The starting design is an antibody Fv that sits on DnaJ homolog subfamily B member 9, covering a loop and the helices on either side of it, mostly with its heavy chain. All structures and binding outcomes here are computed predictions, and none comes from an assay.

Target sequence: PHTTSPLLSRKDFYKILGVAPESNEDEIKKAYRKMALKFHPDKNSDADAEDKFKEIAEAYEILTDPKKRSIYDQFGEEGEK

Starting design: VH: EVQLVQSGAEVKKPGASVKVSCKASGYRFIFYYMYWVRQAPGQGLEWIGEIYPFDAVTNFNEKFKSRATLTVDTSTSTAYLELSSLRSEDTAVYYCARGPRFAYWGQGTLVTVSS VL: DIQMTQSPSSLSASVGDRVTITCKASQNVDKYLAWFQQKPGKAPKGLIYSASYLYSGVPSRFSGSGSGTDFTLTISSLQPEDFATYYCQQSYSVTVTFGQGTKVEIK

Here is the predicted structure of the unmutated complex.
């Protein structure tokens, strides 16, 4: 999974949602809703909308689960190991 | 696999209400719009409205806005359509369908309104 | 609301015929146009989305074209299993609307 590897894209989830790494859950939910409206394939007919939306949904799911978020933040910190 | 399983057929009198359920499985319920569409016997498809389970925000066909209520229960991955003040012209098969692009449909629920 | 008008309302054709169904929107819907197939007693099935892209598993004899207000569904060589009613649908506006349907009967 070289294009979406956590090591190669440690900050991609935050960038995907357009939020800072220190953002709280409420900020992440608001960002998700904004990005979802923009890229949801039901509201956007662009060819790549579905793929972008899947990235947005994954980012939301990881960053709003405290356990998954902790692992994601830590895993990127320990990528050289 | 994605599945949408709807509640069984209903027979109602004019003036009553009906509540149709749509149980979803095989995907992450909160991320996809749920649509409701009906079809009167021998007639075409009519969109009733939609709900986004993430925040329960709804949009309705103006025709149904005063009588239709869409809700979700995310703990059971179930969507509901309630239609009140039923009339004979509300006799139809009611479908739930999931985005994107109405790709998945429930089996339909026949609601018959007769005096 | 955006009205979607299909032509013809019904048609009869033979296996192997090229069938063309048109859909006209009362105002611009860009490419937010889909086509659905429905057989008696069954839920609709997606054929074409965004005016011209096939849903997964849809045979290549189905094609869609158009943008704006005028759209066409073509079945290049009608097969016995294509007996059905076809609906266009716009999702450009908040209120989704369908055409009235076109019934395709096999002679």
């Amino acid at each position: 999974p070289h294009t979406t590897s956590p090591l190669l894209s440690r900050k991609d989830f935050y960038k995907i949602l357009g939020v800072a790494p220190e953002s709280n859950e409420d900020e992440i939910k608001k960002a998700y809703r904004k990005m979802a409206l923009k890229f949801h394939p039901d509201k956007n007919s662009d060819a790549d909308a579905e793929d972008k939306f899947k990235e947005i949904a994954e980012a939301y799911e990881i960053l709003t689960d405290p356990k998954k978020r902790s692992i994601y933040d830590q895993f990127g910190e320990e990528g050289e190991k | 696999e994605v599945q949408l399983v709807q509640s069984g057929a209903e027979v109602k009198k004019p003036g009553a209400s009906v509540k149709v359920s749509c149980k979803a499985s095989g995907y992450r319920f909160i991320f996809y719009y749920m649509y409701w569409v009906r079809q009167a016997p021998g007639q075409g498809l009519e969109w009733i409205g939609e709900i986004y389970p993430f925040d329960a925000v709804t949009n309705f066909n103006e025709k149904f806005k005063s009588r239709a209520t869409l809700t979700v229960d995310t703990s059971t991955s179930t969507a509901y359509l309630e239609l009140s003040s039923l009339r004979s012209e509300d006799t139809a098969v009611y479908y739930c369908a999931r985005g994107p692009r109405f790709a998945y449909w429930g089996q339909g629920t026949l609601v018959t309104v007769s005096s | 609301d955006i009205q979607m008008t299909q032509s013809p309302s019904s048609l009869s054709a033979s296996v192997g015929d090229r069938v063309t169904i048109t859909c006209k929107a009362s105002q611009n819907v860009d490419k937010y146009l889909a086509w659905f197939q429905q057989k008696p007693g069954k839920a609709p099935k997606g054929l074409i989305y965004s005016a011209s892209y096939l849903y997964s598993g849809v045979p290549s004899r189905f094609s869609g074209s158009g943008s704006g207000t005028d759209f066409t569904l073509t079945i290049s060589s009608l097969q016995p299993e294509d007996f059905a009613t076809y609906y266009c649908q716009q999702s450009y506006s908040v209120t989704v609307t369908f055409g009235q349907g076109t019934k395709v009967e096999i002679k």

Residues are numbered sequentially along each chain. On the helices, heavy Phe31 lies against target Tyr32, Phe53, Ala57 and Tyr60, supported by heavy Tyr32, Tyr52 and Phe54. On the loop, heavy Tyr33 and Tyr35 meet target Asp42, and light Tyr32 covers target Asn44 and Ser45. Heavy Arg28, Glu50, Asp55 and Arg101 form salt bridges with target Glu61, Lys43, Arg33 and Glu50, respectively.

Trial 1 tests asparagine in place of heavy Tyr35 and proline in place of heavy Phe54 against the starting design: predicted binding is worse. Tyr35 hydrogen-bonds to target Asp42, and Phe54 rests on target Lys29, Tyr32 and Tyr60. Losing these rings may cost packing, but the variant cannot be placed reliably. The start remains the parent sequence, the best design so far on which each trial builds.

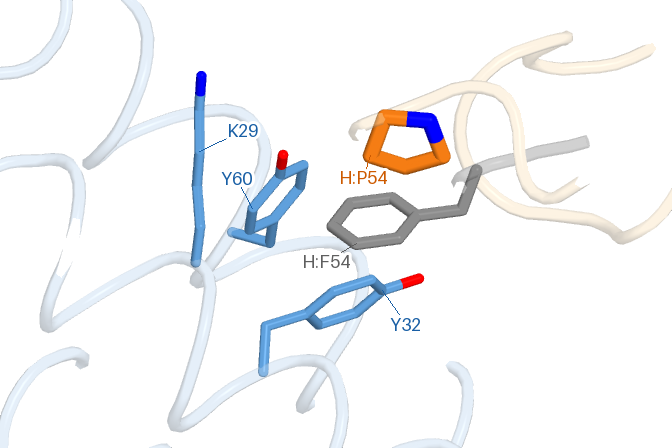
Proline in place of heavy Phe54, with the old side chain gray, the new one orange, and target Lys29, Tyr32 and Tyr60 blue. Only one of the repeated predictions is pictured each time, with dashes for its possible hydrogen bonds; the discussion ignores those that don't recur across predictions.

Trial 2 puts phenylalanine in place of heavy Arg28, arginine in place of light Tyr32 and proline in place of light Ser50. Relative to the parent sequence, this probably binds about the same, and it is not kept. Phenylalanine cannot make the salt bridge to target Glu61, and the ring over target Asn44 is gone. Without a dependable structure, any compensation is unexplained.

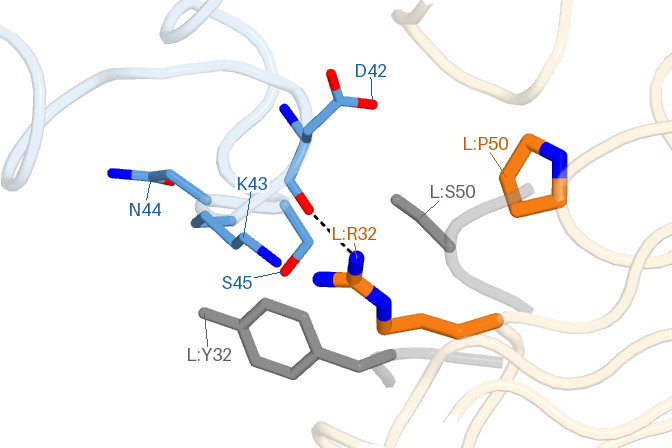
Arginine in place of light Tyr32 and proline in place of light Ser50, beside target Asp42 to Ser45.

Should threonine go in place of heavy Arg28 and aspartate in place of heavy Phe102, as in trial 3, recognition is predicted to improve. Thr28 only grazes target Glu61, Asp102 loses a faint contact with target Asp42, and light Tyr32 gains a hydrogen bond to the backbone of target Ser45. The lost salt bridge thus seems dispensable. Both substitutions are carried forward, though neither can be credited alone.

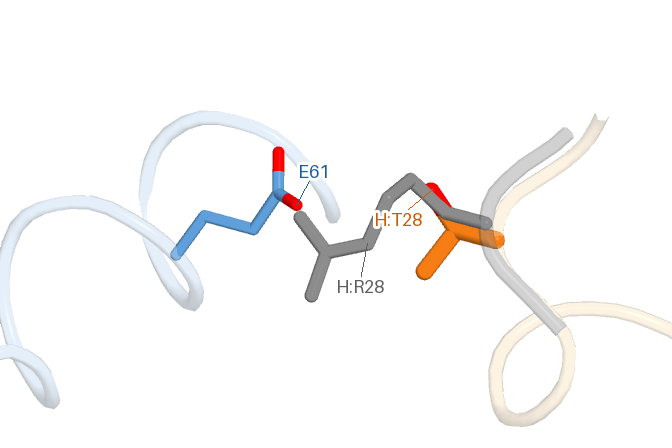
Threonine in place of heavy Arg28, beside target Glu61.

With leucine in place of light Val96, the trial 4 binder is predicted to outperform the parent sequence, and the leucine stays. Neither side chain holds a contact with the target, and heavy Asp102 now lies near the similarly charged target Glu50, so the contacts do not explain the gain.

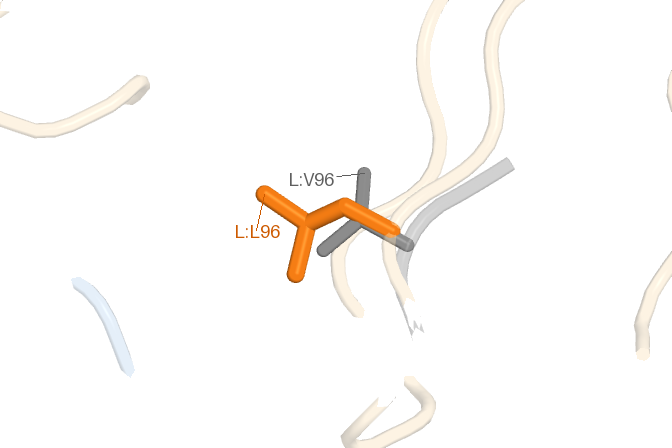
Leucine in place of light Val96, with no target residue close enough to draw.

In trial 5, glutamate in place of heavy Pro100 leaves a far weaker predicted binder. Proline just brushes target Asp42, whereas glutamate lies against target His40 and Pro41 and makes a backbone hydrogen bond to Asp42. Added contact may not repay the loss of proline's rigidity or the cost of another acid near Asp42.

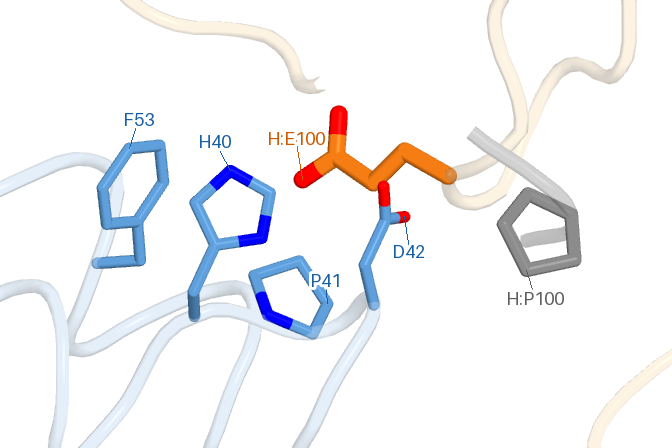
Glutamate in place of heavy Pro100 near target His40, Pro41 and Asp42, with the old binder laid onto the new pose.

Trial 6 compares leucine in place of heavy Thr28, glycine in place of heavy Phe31 and glycine in place of heavy Asp102 with the parent sequence: computed binding is far worse. No trustworthy pose emerges. Stripping the Phe31 ring from the target's helices is a plausible cause, but is not isolated here.

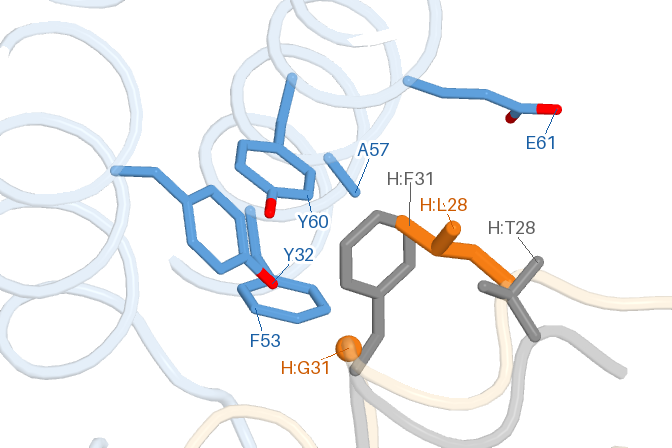
Glycine in place of heavy Phe31 and leucine in place of heavy Thr28, near target Tyr32, Phe53, Tyr60 and Glu61.

Trial 7 puts asparagine in place of each of light Tyr53, Ser93 and Val94. Relative to the parent sequence, predicted binding is better, and all three are carried forward. None of the old residues touches the target steadily, nor do Asn53 and Asn93. Asn94, however, hydrogen-bonds to target Lys43, and heavy Tyr35 recovers its hydrogen bond to target Asp42. An amide suits lysine's charged tip, which may contribute to the joint gain.

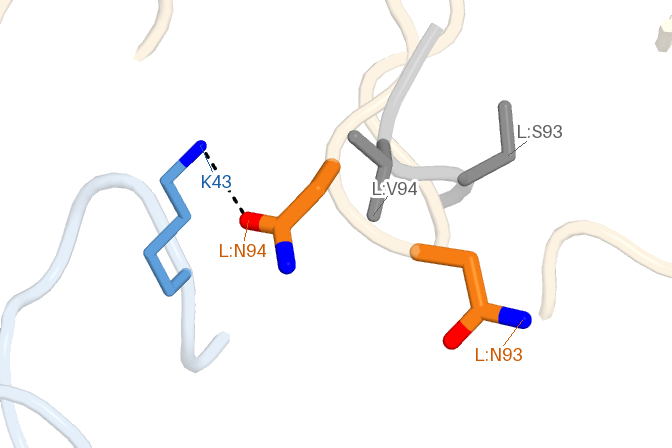
Asparagine in place of light Val94 and Ser93, beside target Lys43.

Should leucine go in place of heavy Tyr33, glutamate in place of heavy Asp55 and threonine in place of heavy Gly99, as in trial 8, recognition is expected to deteriorate sharply. In the parent sequence, Tyr33 covers target His40, Asp42 and Lys43, Asp55 pairs with target Arg33, and Gly99 skims Asp42. Lost packing or crowding could be responsible, but the new pose is uncertain.

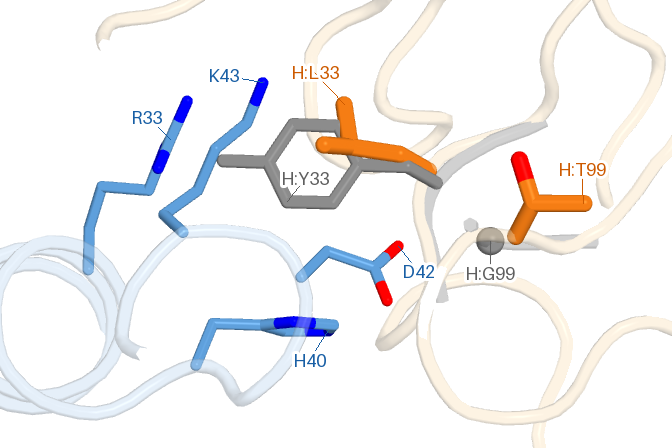
Leucine in place of heavy Tyr33 and threonine in place of heavy Gly99, laid onto the earlier pose near target His40, Asp42 and Lys43.

With leucine in place of heavy Phe31, the trial 9 binder is predicted to underperform the parent sequence by a wide margin. Leucine keeps the backbone hydrogen bond to target His40 and most of the helix contacts, but no longer reaches target Phe53. Heavy Tyr52 also leaves target Arg33. Hydrophobicity alone seems insufficient where a ring can span the target's aromatic residues.

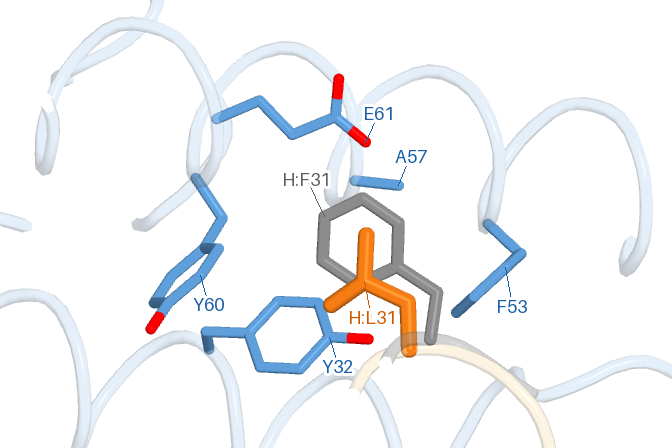
Leucine in place of heavy Phe31, among target Tyr32, Phe53, Ala57, Tyr60 and Glu61.

In trial 10, tryptophan in place of heavy Tyr35 leaves a weaker binder in the prediction. Tyrosine both touches and hydrogen-bonds to target Asp42, while tryptophan makes no lasting contact. The hydroxyl probably meets that carboxylate in a way the bulkier ring cannot.

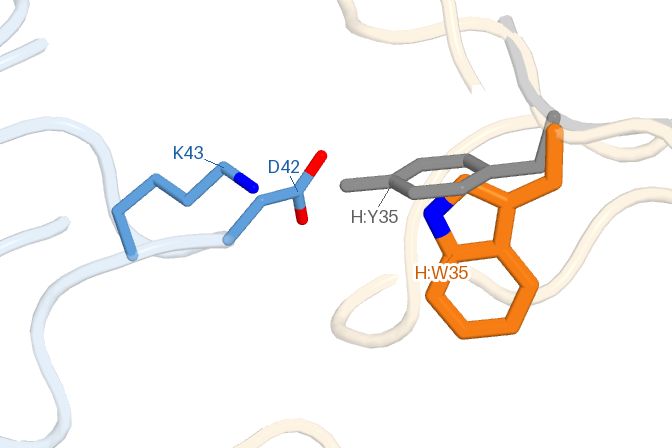
Tryptophan in place of heavy Tyr35, near target Asp42 and Lys43.

Trial 11 sets phenylalanine in place of heavy Tyr52, arginine in place of heavy Gly99 and glycine in place of light Ser91 against the parent sequence: modelled binding is far worse. Phenylalanine lacks the hydroxyl for a hydrogen bond to target Tyr32, and arginine may crowd target Asp42, which Gly99 and Ser91 both graze. With no reliable pose, these remain guesses.

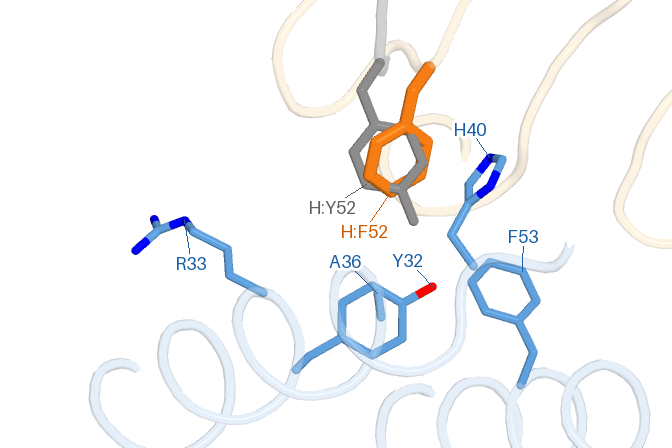
Phenylalanine in place of heavy Tyr52, near target Tyr32, Arg33 and His40.

Trial 12 puts leucine in place of heavy Ile30 and threonine in place of heavy Pro100. Relative to the parent sequence, it is predicted to bind worse. Leucine loses a slight touch on target Tyr60, and threonine trades proline's packing against target Asp42 for a backbone hydrogen bond. As in trial 5, proline may matter for the shape of its loop.

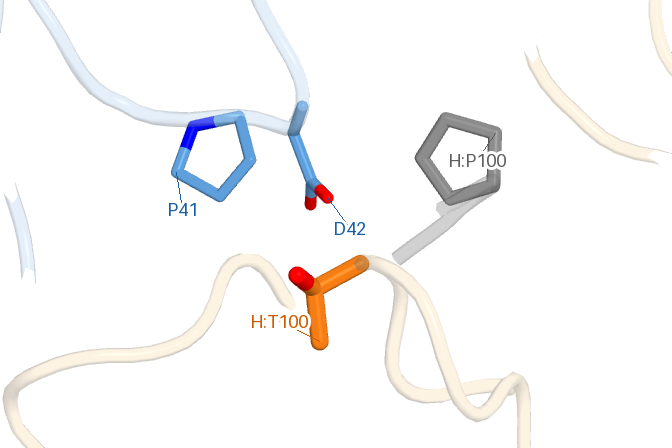
Threonine in place of heavy Pro100 near target Pro41 and Asp42, with the old binder laid onto the new pose.

Should glycine go in place of heavy Asp102, as in trial 13, recognition is predicted to deteriorate. The substitution removes a negative charge near target Asp42 and Glu50, and heavy Pro100 gains contact with target Pro41. Both look helpful, so the contacts do not account for the result. Glycine may make the binder's loop too flexible.

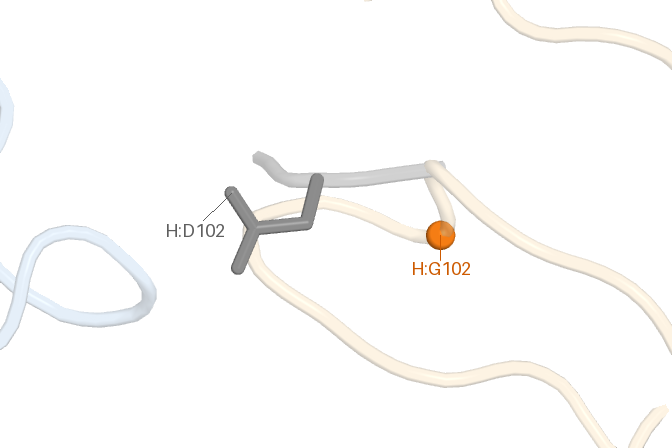
Glycine in place of heavy Asp102, with the old binder laid onto the new pose and no target residue close enough to draw.

With phenylalanine in place of heavy Ile30, glutamate in place of heavy Arg101 and arginine in place of heavy Asp102, the trial 14 binder is predicted to fall far below the parent sequence. Phe30 settles against target Tyr60, and Arg102 only brushes target Asp42. Glu101 makes a backbone hydrogen bond to Asp42 but forfeits the salt bridge to target Glu50, making that charge reversal a likely contributor.

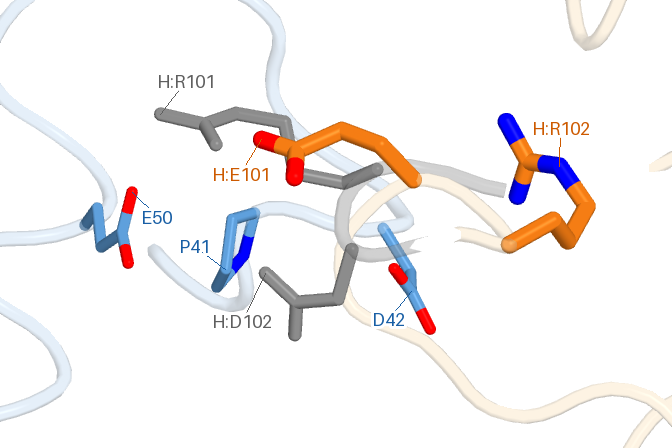
Glutamate in place of heavy Arg101 and arginine in place of heavy Asp102, near target Pro41, Asp42 and Glu50.

In trial 15, threonine in place of heavy Ile30 and tryptophan in place of light Tyr32 leave a far weaker predicted binder. Threonine loses the slight contact with target Tyr60. Tryptophan spreads over target Asp42 to Ser45 but lacks tyrosine's hydrogen bonds to the backbone of Lys43 and Ser45. Those bonds may be worth more than broader coverage.

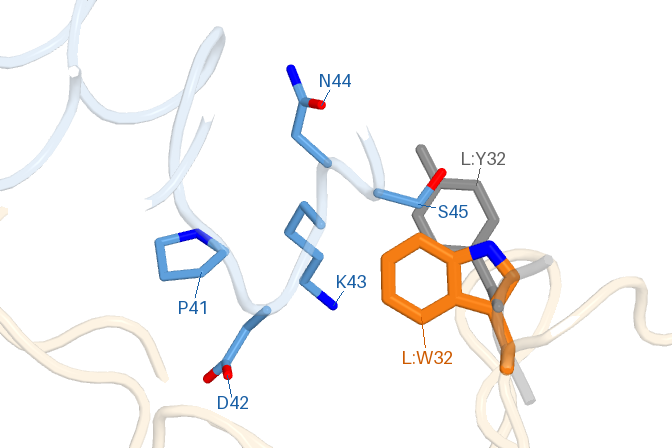
Tryptophan in place of light Tyr32, beside target Pro41 to Ser45.

Trial 16 compares phenylalanine in place of heavy Tyr32, glutamate in place of heavy Gly99 and glutamate in place of light Asn94 with the parent sequence: computed binding is far worse. The old residues meet target Phe53, Asp42 and Lys43, respectively, and the new ones cannot be located with confidence. Glu99 might crowd or repel Asp42.

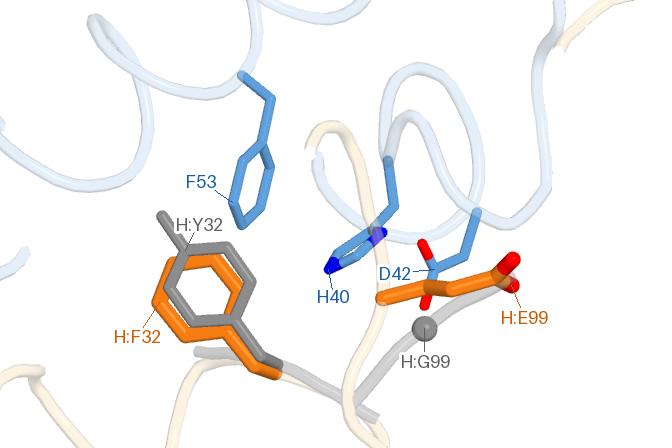
Phenylalanine in place of heavy Tyr32 and glutamate in place of heavy Gly99, laid onto the earlier pose near target His40, Asp42 and Phe53.

Trial 17 puts aspartate in place of heavy Tyr33. Relative to the parent sequence, it is expected to bind far worse. No convincing pose is found, but exchanging a broad ring over target His40, Asp42 and Lys43 for a short acid probably loses packing and may repel Asp42.

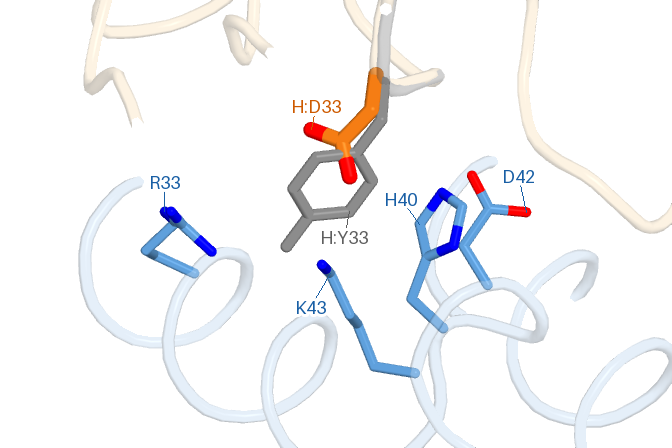
Aspartate in place of heavy Tyr33, laid onto the earlier pose near target His40, Asp42 and Lys43.

Should leucine go in place of heavy Phe31, threonine in place of light Ser50 and asparagine in place of light Ser91, as in trial 18, predicted recognition deteriorates greatly. Thr50 skims target Ser45 as serine does, and Asn91 turns a faint touch on target Asp42 into a hydrogen bond to its backbone. Leu31 again misses target Phe53, a loss the new bond apparently cannot offset.

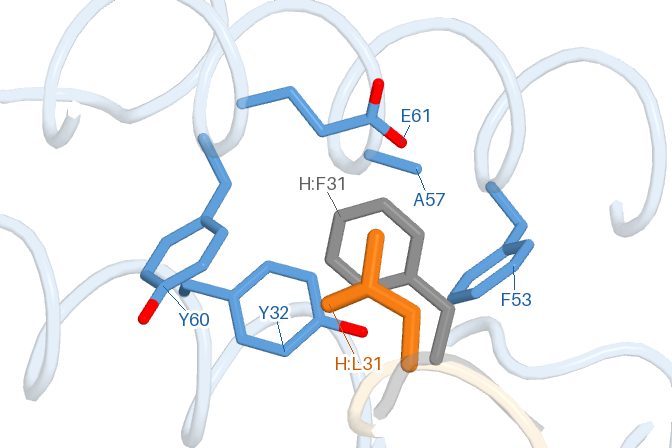
Leucine in place of heavy Phe31, beside target Tyr32, Phe53, Ala57, Tyr60 and Glu61.

The best design comes from trial 7 and carries heavy Thr28 and Asp102 with light Asn53, Asn93, Asn94 and Leu96. It is predicted to bind far better than the start, with moderate confidence in the modelled interface.

Final design: VH: EVQLVQSGAEVKKPGASVKVSCKASGYTFIFYYMYWVRQAPGQGLEWIGEIYPFDAVTNFNEKFKSRATLTVDTSTSTAYLELSSLRSEDTAVYYCARGPRDAYWGQGTLVTVSS VL: DIQMTQSPSSLSASVGDRVTITCKASQNVDKYLAWFQQKPGKAPKGLIYSASNLYSGVPSRFSGSGSGTDFTLTISSLQPEDFATYYCQQSYNNTLTFGQGTKVEIK

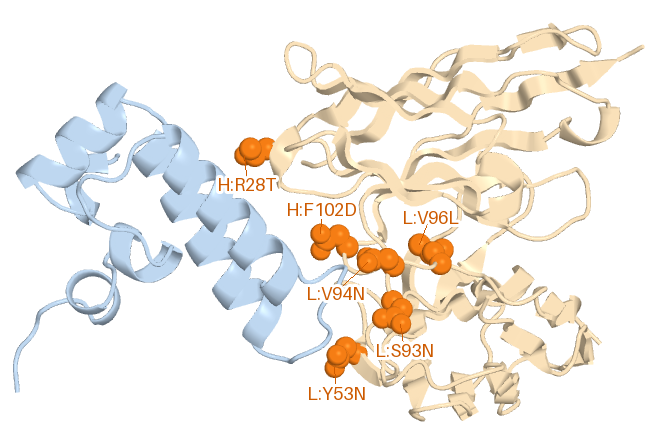
The whole final complex, with the target pale blue, the binder pale orange and side chains that differ from the start as orange spheres.

The predictions favor aromatic residues across both the target's helices and its loop. Single substitutions support phenylalanine at heavy 31 reaching target Phe53, tyrosines at heavy 33 and 35 around target Asp42, and proline at heavy 100. They also favor leucine over valine at light 96 and aspartate over glycine at heavy 102, for reasons the contacts do not reveal.

Combined substitutions suggest, less firmly, hydrogen-bonding tyrosines at heavy 52 and light 32, a ring at heavy 54, arginine at heavy 101 for target Glu50, and asparagine at light 94 for target Lys43. The predictions argue against shrinking the central rings, putting acids at heavy 33, 100 or 101, or trading hydrogen-bonding tyrosines for tryptophan, and tentatively against adding a side chain at heavy Gly99.